# Shaping a minibinder against a ricin B lectin domain

An exposed patch of leucine and isoleucine surrounded by charged residues poses two chemical problems at once. A binder has to cover the greasy side chains without crowding them, and offer the charges partners good enough to replace water. This was the situation on a ricin B lectin domain-containing protein from an unclassified Streptomyces, whose sequence here may be just one domain. Every structure and outcome below came from computation, with no laboratory measurement behind it.

Target sequence: MRRILTGLALAATVLTTSGAAHGEGVVAPEAGQVVRLSTGGAPVGVLKGDRLFALLIDEEKAAEWVVVPDGDHVRFAVRGTNNVITAPNEEARTQAVVRPDATDKSLWQIRELGEDGGEGAPVTKLESGYYTIEQDGNVLGRSRVEDYSLLPKRVYSRTDNPRATWTIEVTG

Starting binder: MSDADLTDDEEAERDIAEAYDAATTEEDREVYALFGEIRRRGELTDADEERISEATPEAARRYIESLLQ

This is the structural model for those sequences.
Amino acid sequence: MRRILTGLALAATVLTTSGAAHGEGVVAPEAGQVVRLSTGGAPVGVLKGDRLFALLIDEEKAAEWVVVPDGDHVRFAVRGTNNVITAPNEEARTQAVVRPDATDKSLWQIRELGEDGGEGAPVTKLESGYYTIEQDGNVLGRSRVEDYSLLPKRVYSRTDNPRATWTIEVTG
Amino acid sequence: MSDADLTDDEEAERDIAEAYDAATTEEDREVYALFGEIRRRGELTDADEERISEATPEAARRYIESLLQ
């Protein structure tokens, strides 16, 4: 049995009258679910200005992310900002960034984990659980380097691990 | 040269070098110099592990703080 069969239902529909993007750029919807994103047990934040890193230590400095629905996809905005997780290009191992403009490169699909390495079903209602996060058939992931340094690990907008698993924890 | 061209090993070397260059104390620099050496040797000895387990958390915390400035 799949652990999660739900998507972004009620949180995405609670508030329909926001003027959030009216002349002020993209603003995270106030009704969006707030999550932590982790991979390999390391929560993700933003370092060096706009670069996504998984933190192996100082985990409280990781970001909170607002899940912003857009059709059957979502954007992940740094809470309190309009900066969304974005794939800067289509190349393998390119580090994911946050950017203030919403484009097709900031649209992601959350999927249940598939069996035997297969593709899981799209999520229609998001609960805390384990997922892949995908764009155009590519999987968001992180560096698999083990060097014992506790240095932050780069998050790639496209990883060479097609089963890169994310823990999404709904915190508000 | 974009980050997309790096191998996993080159990425780790760059990350360690950046942490070394950002360090403000000789103690932290020595931690990252040791990690560079360990990568070149390809193994971690018990003596190395003991040295770094005591010093590495605070060195990493200081580095992360420097990246948030």
């Amino acid at each position: 049995m799949r652990r999660i069969l739900t998507g972004l239902a009620l949180a995405a529909t609670v508030l329909t009258t926001s003027g959030a993007a009216h002349g002020e750029g993209v603003v995270a919807p106030e009704a969006g679910q707030v999550v932590r994103l982790s991979t390999g047990g390391a929560p993700v934040g933003v370092l060096k200005g706009d670069r996504l890193f998984a933190l192996l230590i100082d985990e409280e400095k990781a970001a909170e992310w607002v899940v912003v629905p857009d059709g059957d996809h979502v954007r992940f905005a740094v809470r309190g900002t309009n900066n969304v997780i974005t794939a800067p290009n289509e190349e393998a191992r390119t580090q994911a960034v946050v950017r203030p403009d919403a484009t097709d490169k900031s649209l992601w699909q959350i999927r249940e984990l598939g069996e035997d390495g297969g593709e899981g079903a799209p999520v229609t209602k998001l609960e805390s659980g384990y997922y892949t996060i995908e764009q155009d058939g590519n999987v968001l992931g992180r560096s698999r380097v083990e060097d014992y340094s506790l240095l932050p690990k780069r998050v790639y907008s496209r990883t060479d691990n097609p089963r890169a698993t994310w823990t999404i924890e709904v915190t508000g | 040269m974009s980050d997309a061209d790096l191998t996993d090993d080159e990425e780790a070397e760059r990350d360690i070098a950046e942490a070394y260059d950002a360090a403000t104390t000789e103690e932290d620099r020595e931690v990252y110099a040791l990690f560079g050496e360990i990568r070149r040797r390809g193994e971690l000895t018990d003596a190395d592990e003991e040295r770094i387990s005591e010093a590495t958390p605070e060195a990493a915390r200081r580095y992360i703080e420097s990246l948030l400035q």

The 69-residue binder laid its third helix across target Leu47, Ile57, Leu150 and Pro152, while acidic residues in its opening loop and first helix met target Lys48, Arg93 and Arg154. Each variant was made from, and compared with, the best design so far, called the reference. All swaps were in the binder.

## Phe35 to Met, Thr56 to Leu

This pair was predicted to leave binding about the same, so the reference stayed. In the second helix, Met35 lay against target Tyr148 and Ser149, as phenylalanine had. In the third, Leu56 kept threonine's contacts with target Ser149 and Leu150. A flexible nonpolar chain seemed an adequate substitute for the ring.

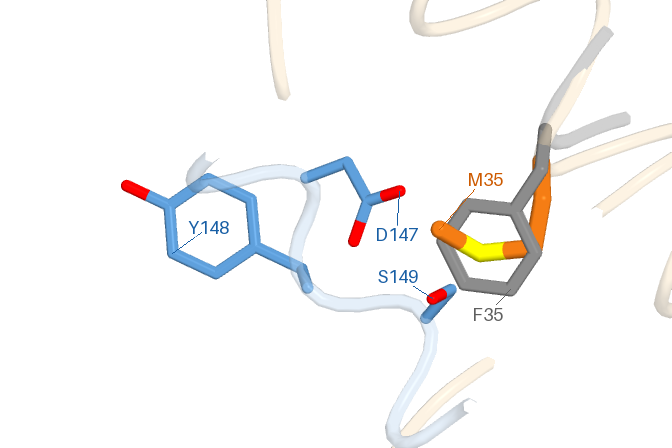
Phe35 to Met beside target Asp147, Tyr148 and Ser149, with the old side chain gray, the new one orange and the target blue. Dashes in these pictures mark polar contacts in a single prediction; the text counts only contacts that most of the models share.

## Met1 to Val, Thr56 to Leu, Leu68 to Ala

These swaps were predicted to strengthen binding, and the variant became the reference. Val1 grazed the target loop from Arg93 to Gln95, where methionine had made no lasting contact. Next to it, binder Ser2 and Asp3 gained hydrogen bonds to the backbone of target Ala92 and Arg93. Leu56 touched target Ser149 but left Leu150, and Ala68, in the third helix, gave up packing against target Leu47. Better anchoring of the opening loop may have outweighed these losses, though no swap could be credited alone.

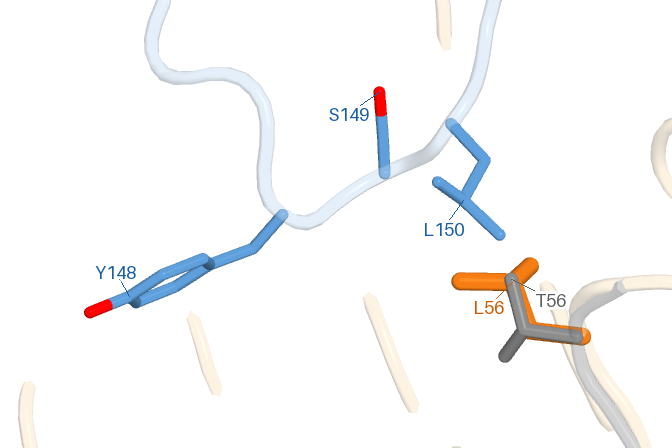
Thr56 to Leu with target Tyr148, Ser149 and Leu150.

## Asp15 to Ala, Glu65 to Trp

Predicted binding weakened sharply, and the variant was dropped. Asp15 in the first helix had formed a salt bridge with target Arg154, and Glu65 in the third with target Lys61. Neither replacement could pair with a positive charge, and tryptophan added considerable bulk. The model could not place this binder reliably, so those explanations remained inferences.

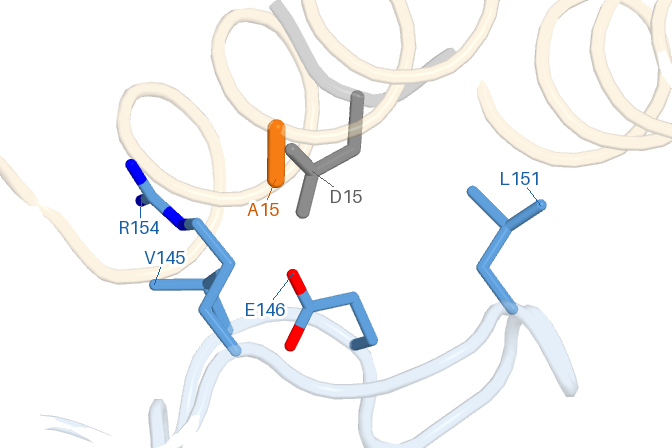
Asp15 to Ala near target Val145, Glu146, Leu151 and Arg154.

## Ala12 to Val, Ala60 to Val

The two valines were predicted to strengthen binding and were carried forward. In the third helix, Ala60 had reached only target Leu150, whereas Val60 also touched Ile57 and Leu151, plausibly filling spare room in the greasy patch. In the first helix, position 12 exchanged target Val145 for Asp147. Binder Asp15 lost its salt bridge to target Arg154, so that pairing was evidently dispensable here.

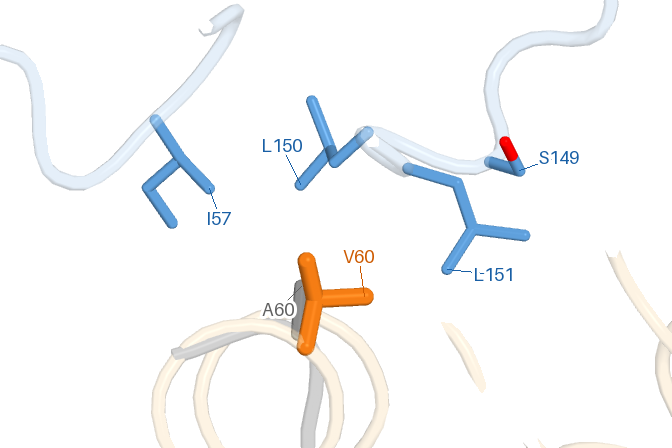
Ala60 to Val among target Ile57, Ser149, Leu150 and Leu151.

## Asp3 to Glu, Phe35 to Asn, Val60 to Phe

This combination was predicted to weaken binding greatly, left no dependable model of the complex, and was set aside. Asp3 had tied the opening loop to target Arg93, Arg154 and Tyr156, a network that a longer acid might not fit. Asn35 offered little nonpolar surface for target Tyr148, and Phe60 may have overfilled valine's space. Any of the three could have been responsible.

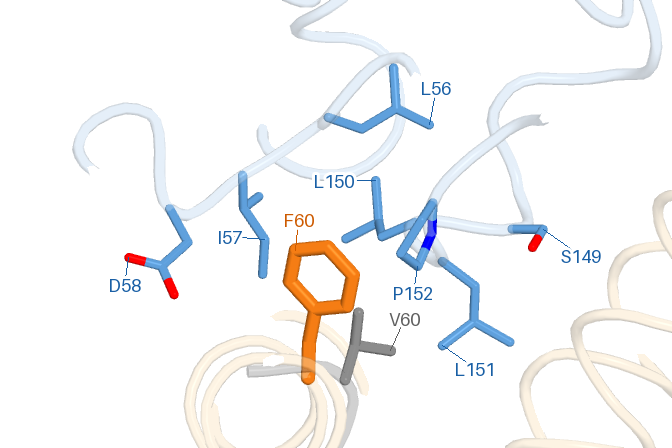
Val60 to Phe with target Leu56, Ile57, Asp58 and Ser149 through Pro152.

## Asp48 to Glu, Glu65 to Asp

Stronger binding was predicted for these third-helix swaps, which gave a new reference. Binder position 48 made no persistent target contact with either acid. Asp65 kept the salt bridge to target Lys61 but came near target Asp58, a potentially repulsive neighbor. Farther away, binder Asp8 gained a salt bridge with target Arg144. That may have helped, but the contacts at the swapped positions did not explain the gain.

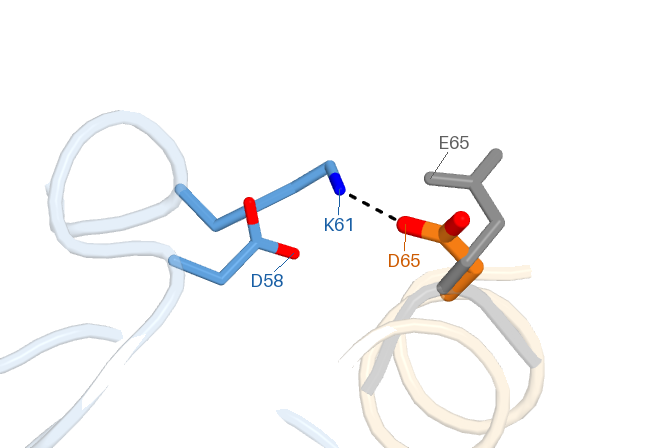
Glu65 to Asp beside target Asp58 and Lys61.

## Pro57 to Ala, Tyr63 to Asp

Here the prediction was for much weaker binding, with no trustworthy placement of the binder, and the reference stood. Both third-helix residues had covered the greasy patch, Pro57 over target Leu150 and Tyr63 over Leu151 and Pro152. Alanine offered less surface, while aspartate would have put a charge against side chains unable to compensate for its lost water.

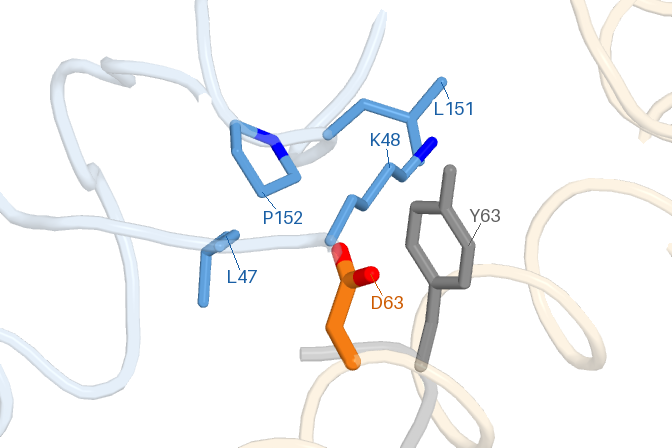
Tyr63 to Asp near target Leu47, Lys48, Leu151 and Pro152.

## Ser2 to Arg, Ala19 to Glu, Val60 to Asp

Adding these three charges was predicted to weaken binding severely, and none was kept. Ser2 had hydrogen-bonded to the backbone of target Ala92. Ala19, in the first helix, had rested on target Leu151, and Val60 on Ile57, Leu150 and Leu151. No reliable arrangement emerged, but the cost of burying two carboxylates in that patch was a likely cause.

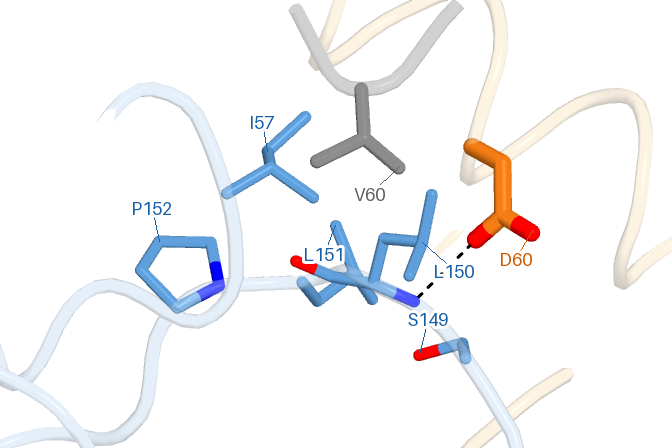
Val60 to Asp facing target Ile57 and Ser149 through Pro152.

## Ala4 to Tyr, Arg14 to Met

A large loss of predicted binding ruled this variant out. Tyr4, in the opening loop, only brushed target Ala92 through Thr94, much like alanine. In the first helix, Arg14 had packed against target Arg154 despite their like charges, whereas methionine hardly reached it. Binder Asp8, Glu11 and Asp15 gained salt bridges, but Ser2 and Asp3 lost their hydrogen bonds to target Ala92 and Arg93. The added ion pairs apparently could not replace that anchoring.

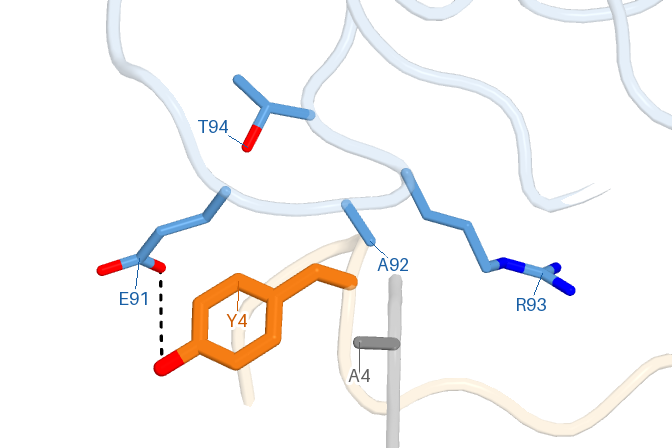
Ala4 to Tyr alongside target Glu91, Ala92, Arg93 and Thr94.

## Leu6 to Ala, Arg61 to His, Ala68 to Arg

These swaps were predicted to weaken binding and were discarded. Ala6 lost the backbone hydrogen bond that leucine had made from the opening loop to target Arg93. In the third helix, His61 hydrogen-bonded to target Asp58 but no longer covered Ile57 as arginine had. Arg68 brought a positive charge against target Lys61. Looser packing and repulsion may both have contributed.

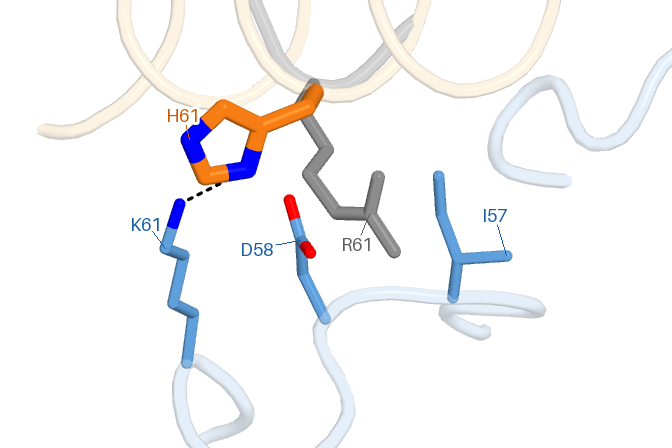
Arg61 to His with target Ile57, Asp58 and Lys61.

## Tyr32 to Ile, Pro57 to Val, Arg61 to Tyr

Binding was predicted to weaken substantially, so the reference was unchanged. Ile32, in the second helix, lost tyrosine's faint contact with target Leu151. Val57 merely skimmed target Ile57 and Leu150, where proline had sat firmly on Leu150. Tyr61 kept arginine's contacts with target Ile57 and Asp58, though without a complementary charge. These modest changes did not fully explain so large a drop.

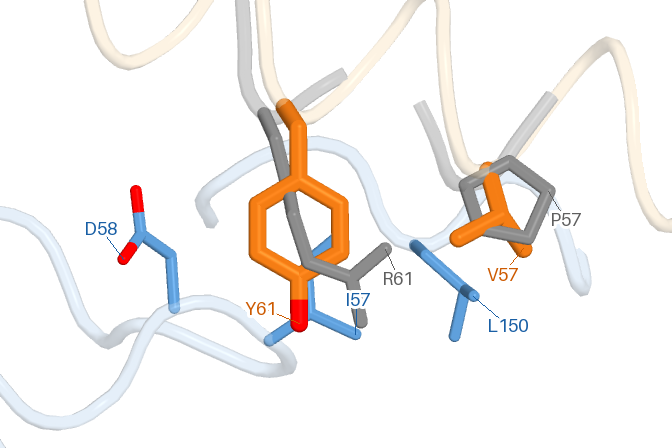
Arg61 to Tyr and Pro57 to Val near target Ile57, Asp58 and Leu150.

## Phe35 to Gln, Leu56 to Val

The prediction for this pair was weaker binding, and it was not retained. Gln35 gained a hydrogen bond to the backbone of target Ser149 but lost phenylalanine's packing on Tyr148. Val56 touched target Leu150 instead of Ser149. Since methionine had kept the Tyr148 contact and been tolerated, nonpolar cover at position 35 looked more useful than a hydrogen bond, although neither swap was tested alone.

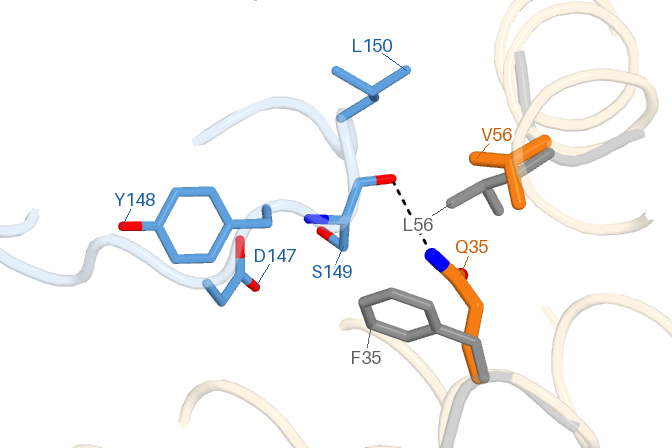
Phe35 to Gln and Leu56 to Val with target Asp147 through Leu150.

## Ser2 to Asp, Asp8 to Glu, Val12 to His

Together these were predicted to weaken binding, and the reference held. In the first helix, His12 added a hydrogen bond to target Asp147, but Glu8 only leaned on target Arg144, losing aspartate's salt bridge and its contact with Val145. Asp2 lacked serine's hydrogen bond to target Ala92, and binder Asp3 lost its backbone pairing with Arg93. One new bond seemingly did not repay those losses.

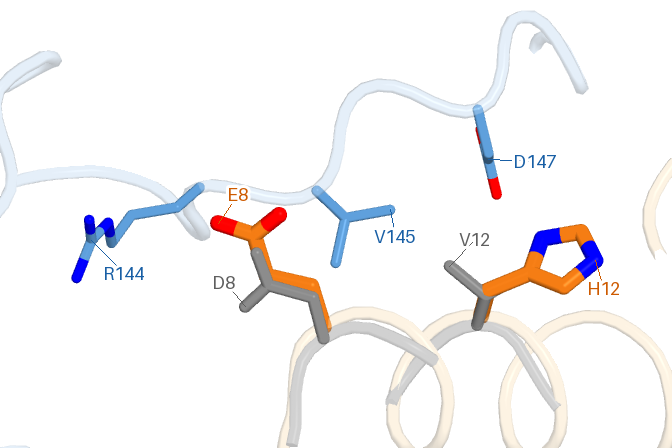
Asp8 to Glu and Val12 to His beside target Arg144, Val145 and Asp147.

## Arg14 to Pro, Arg39 to Asp

This variant was predicted to weaken binding markedly and was rejected. Position 39, in the second helix, had no stable target contact before or after. Pro14 lost most of arginine's contact with target Arg154 and, lacking a backbone NH, may have distorted the first helix. The binder shifted on the target, and Ser2 and Asp3 lost their hydrogen bonds to target Ala92 and Arg93.

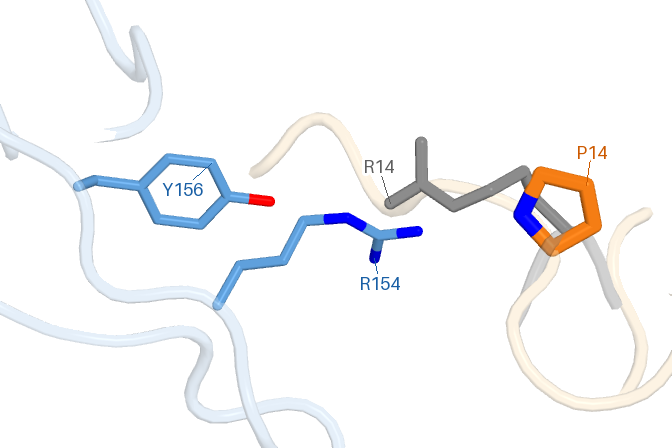
Arg14 to Pro near target Arg154 and Tyr156.

## Ser2 to Gly, Leu67 to Met

Predicted binding was far weaker, and these swaps were left behind. In the third helix, Met67 preserved leucine's packing on target Leu47 and Lys48, along with the backbone hydrogen bond to Lys48. Gly2 lost contact with the target, while binder Asp3 lost its hydrogen bond to target Tyr156 and Asp8 its salt bridge to Arg144. Glycine's flexibility may have loosened the opening loop, though methionine could not be cleared.

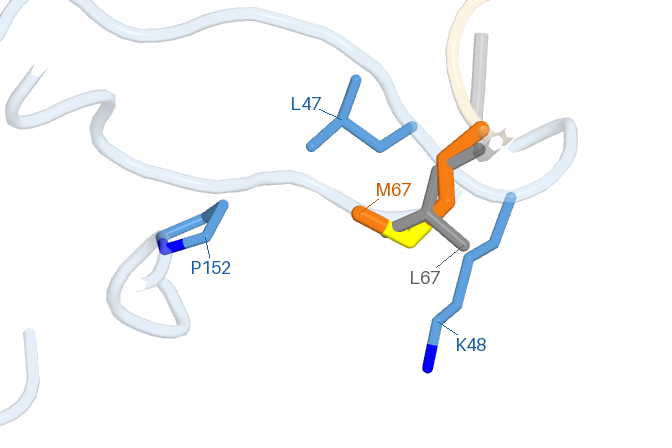
Leu67 to Met against target Leu47, Lys48 and Pro152.

## What this target wants from a binder

The best design carried Met1 to Val, Ala12 to Val, Asp48 to Glu, Thr56 to Leu, Ala60 to Val, Glu65 to Asp and Leu68 to Ala. It was predicted to bind far more strongly than the start, with a confidently modelled interface.

Final binder: VSDADLTDDEEVERDIAEAYDAATTEEDREVYALFGEIRRRGELTDAEEERISEALPEAVRRYIDSLAQ

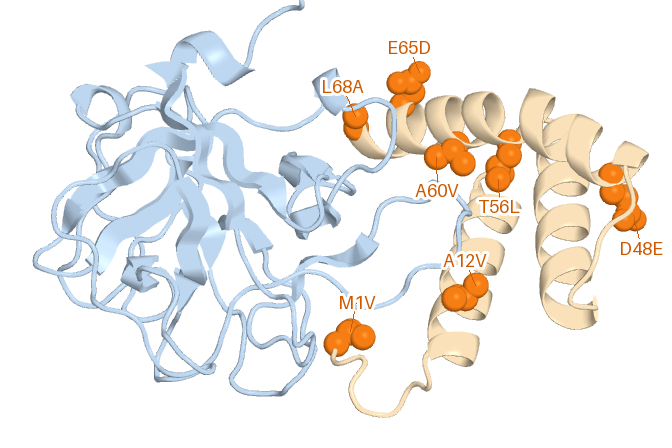
The final complex, with the target pale blue, the binder pale orange and side chains that differ from the start as orange spheres.

The predictions favored close nonpolar cover of target Leu47, Ile57 and Leu150 through Pro152, supplied by binder Ala19, Pro57, Val60, Tyr63, Ile64 and Leu67. A small branched side chain suited position 60, and phenylalanine or methionine at 35 covered target Tyr148.

Around that patch, they favored an opening loop hydrogen-bonded to target Ala92 and Arg93 through binder Ser2, Asp3 and Leu6. Binder acids paired with the positive rim: Asp3 with target Arg154, Asp8 with Arg144, Glu11 with Arg93, Glu18 with Lys48 and Arg154, and Asp65 with Lys61. Variants that replaced binder Arg14 or Arg61 all fared worse.

Because swaps came in groups, each single assignment remained tentative. Taken together, the predictions argued against charges in the greasy patch, a large ring at 60, polar residues at 35, proline within the first helix, and trading the opening loop's hydrogen bonds for extra salt bridges.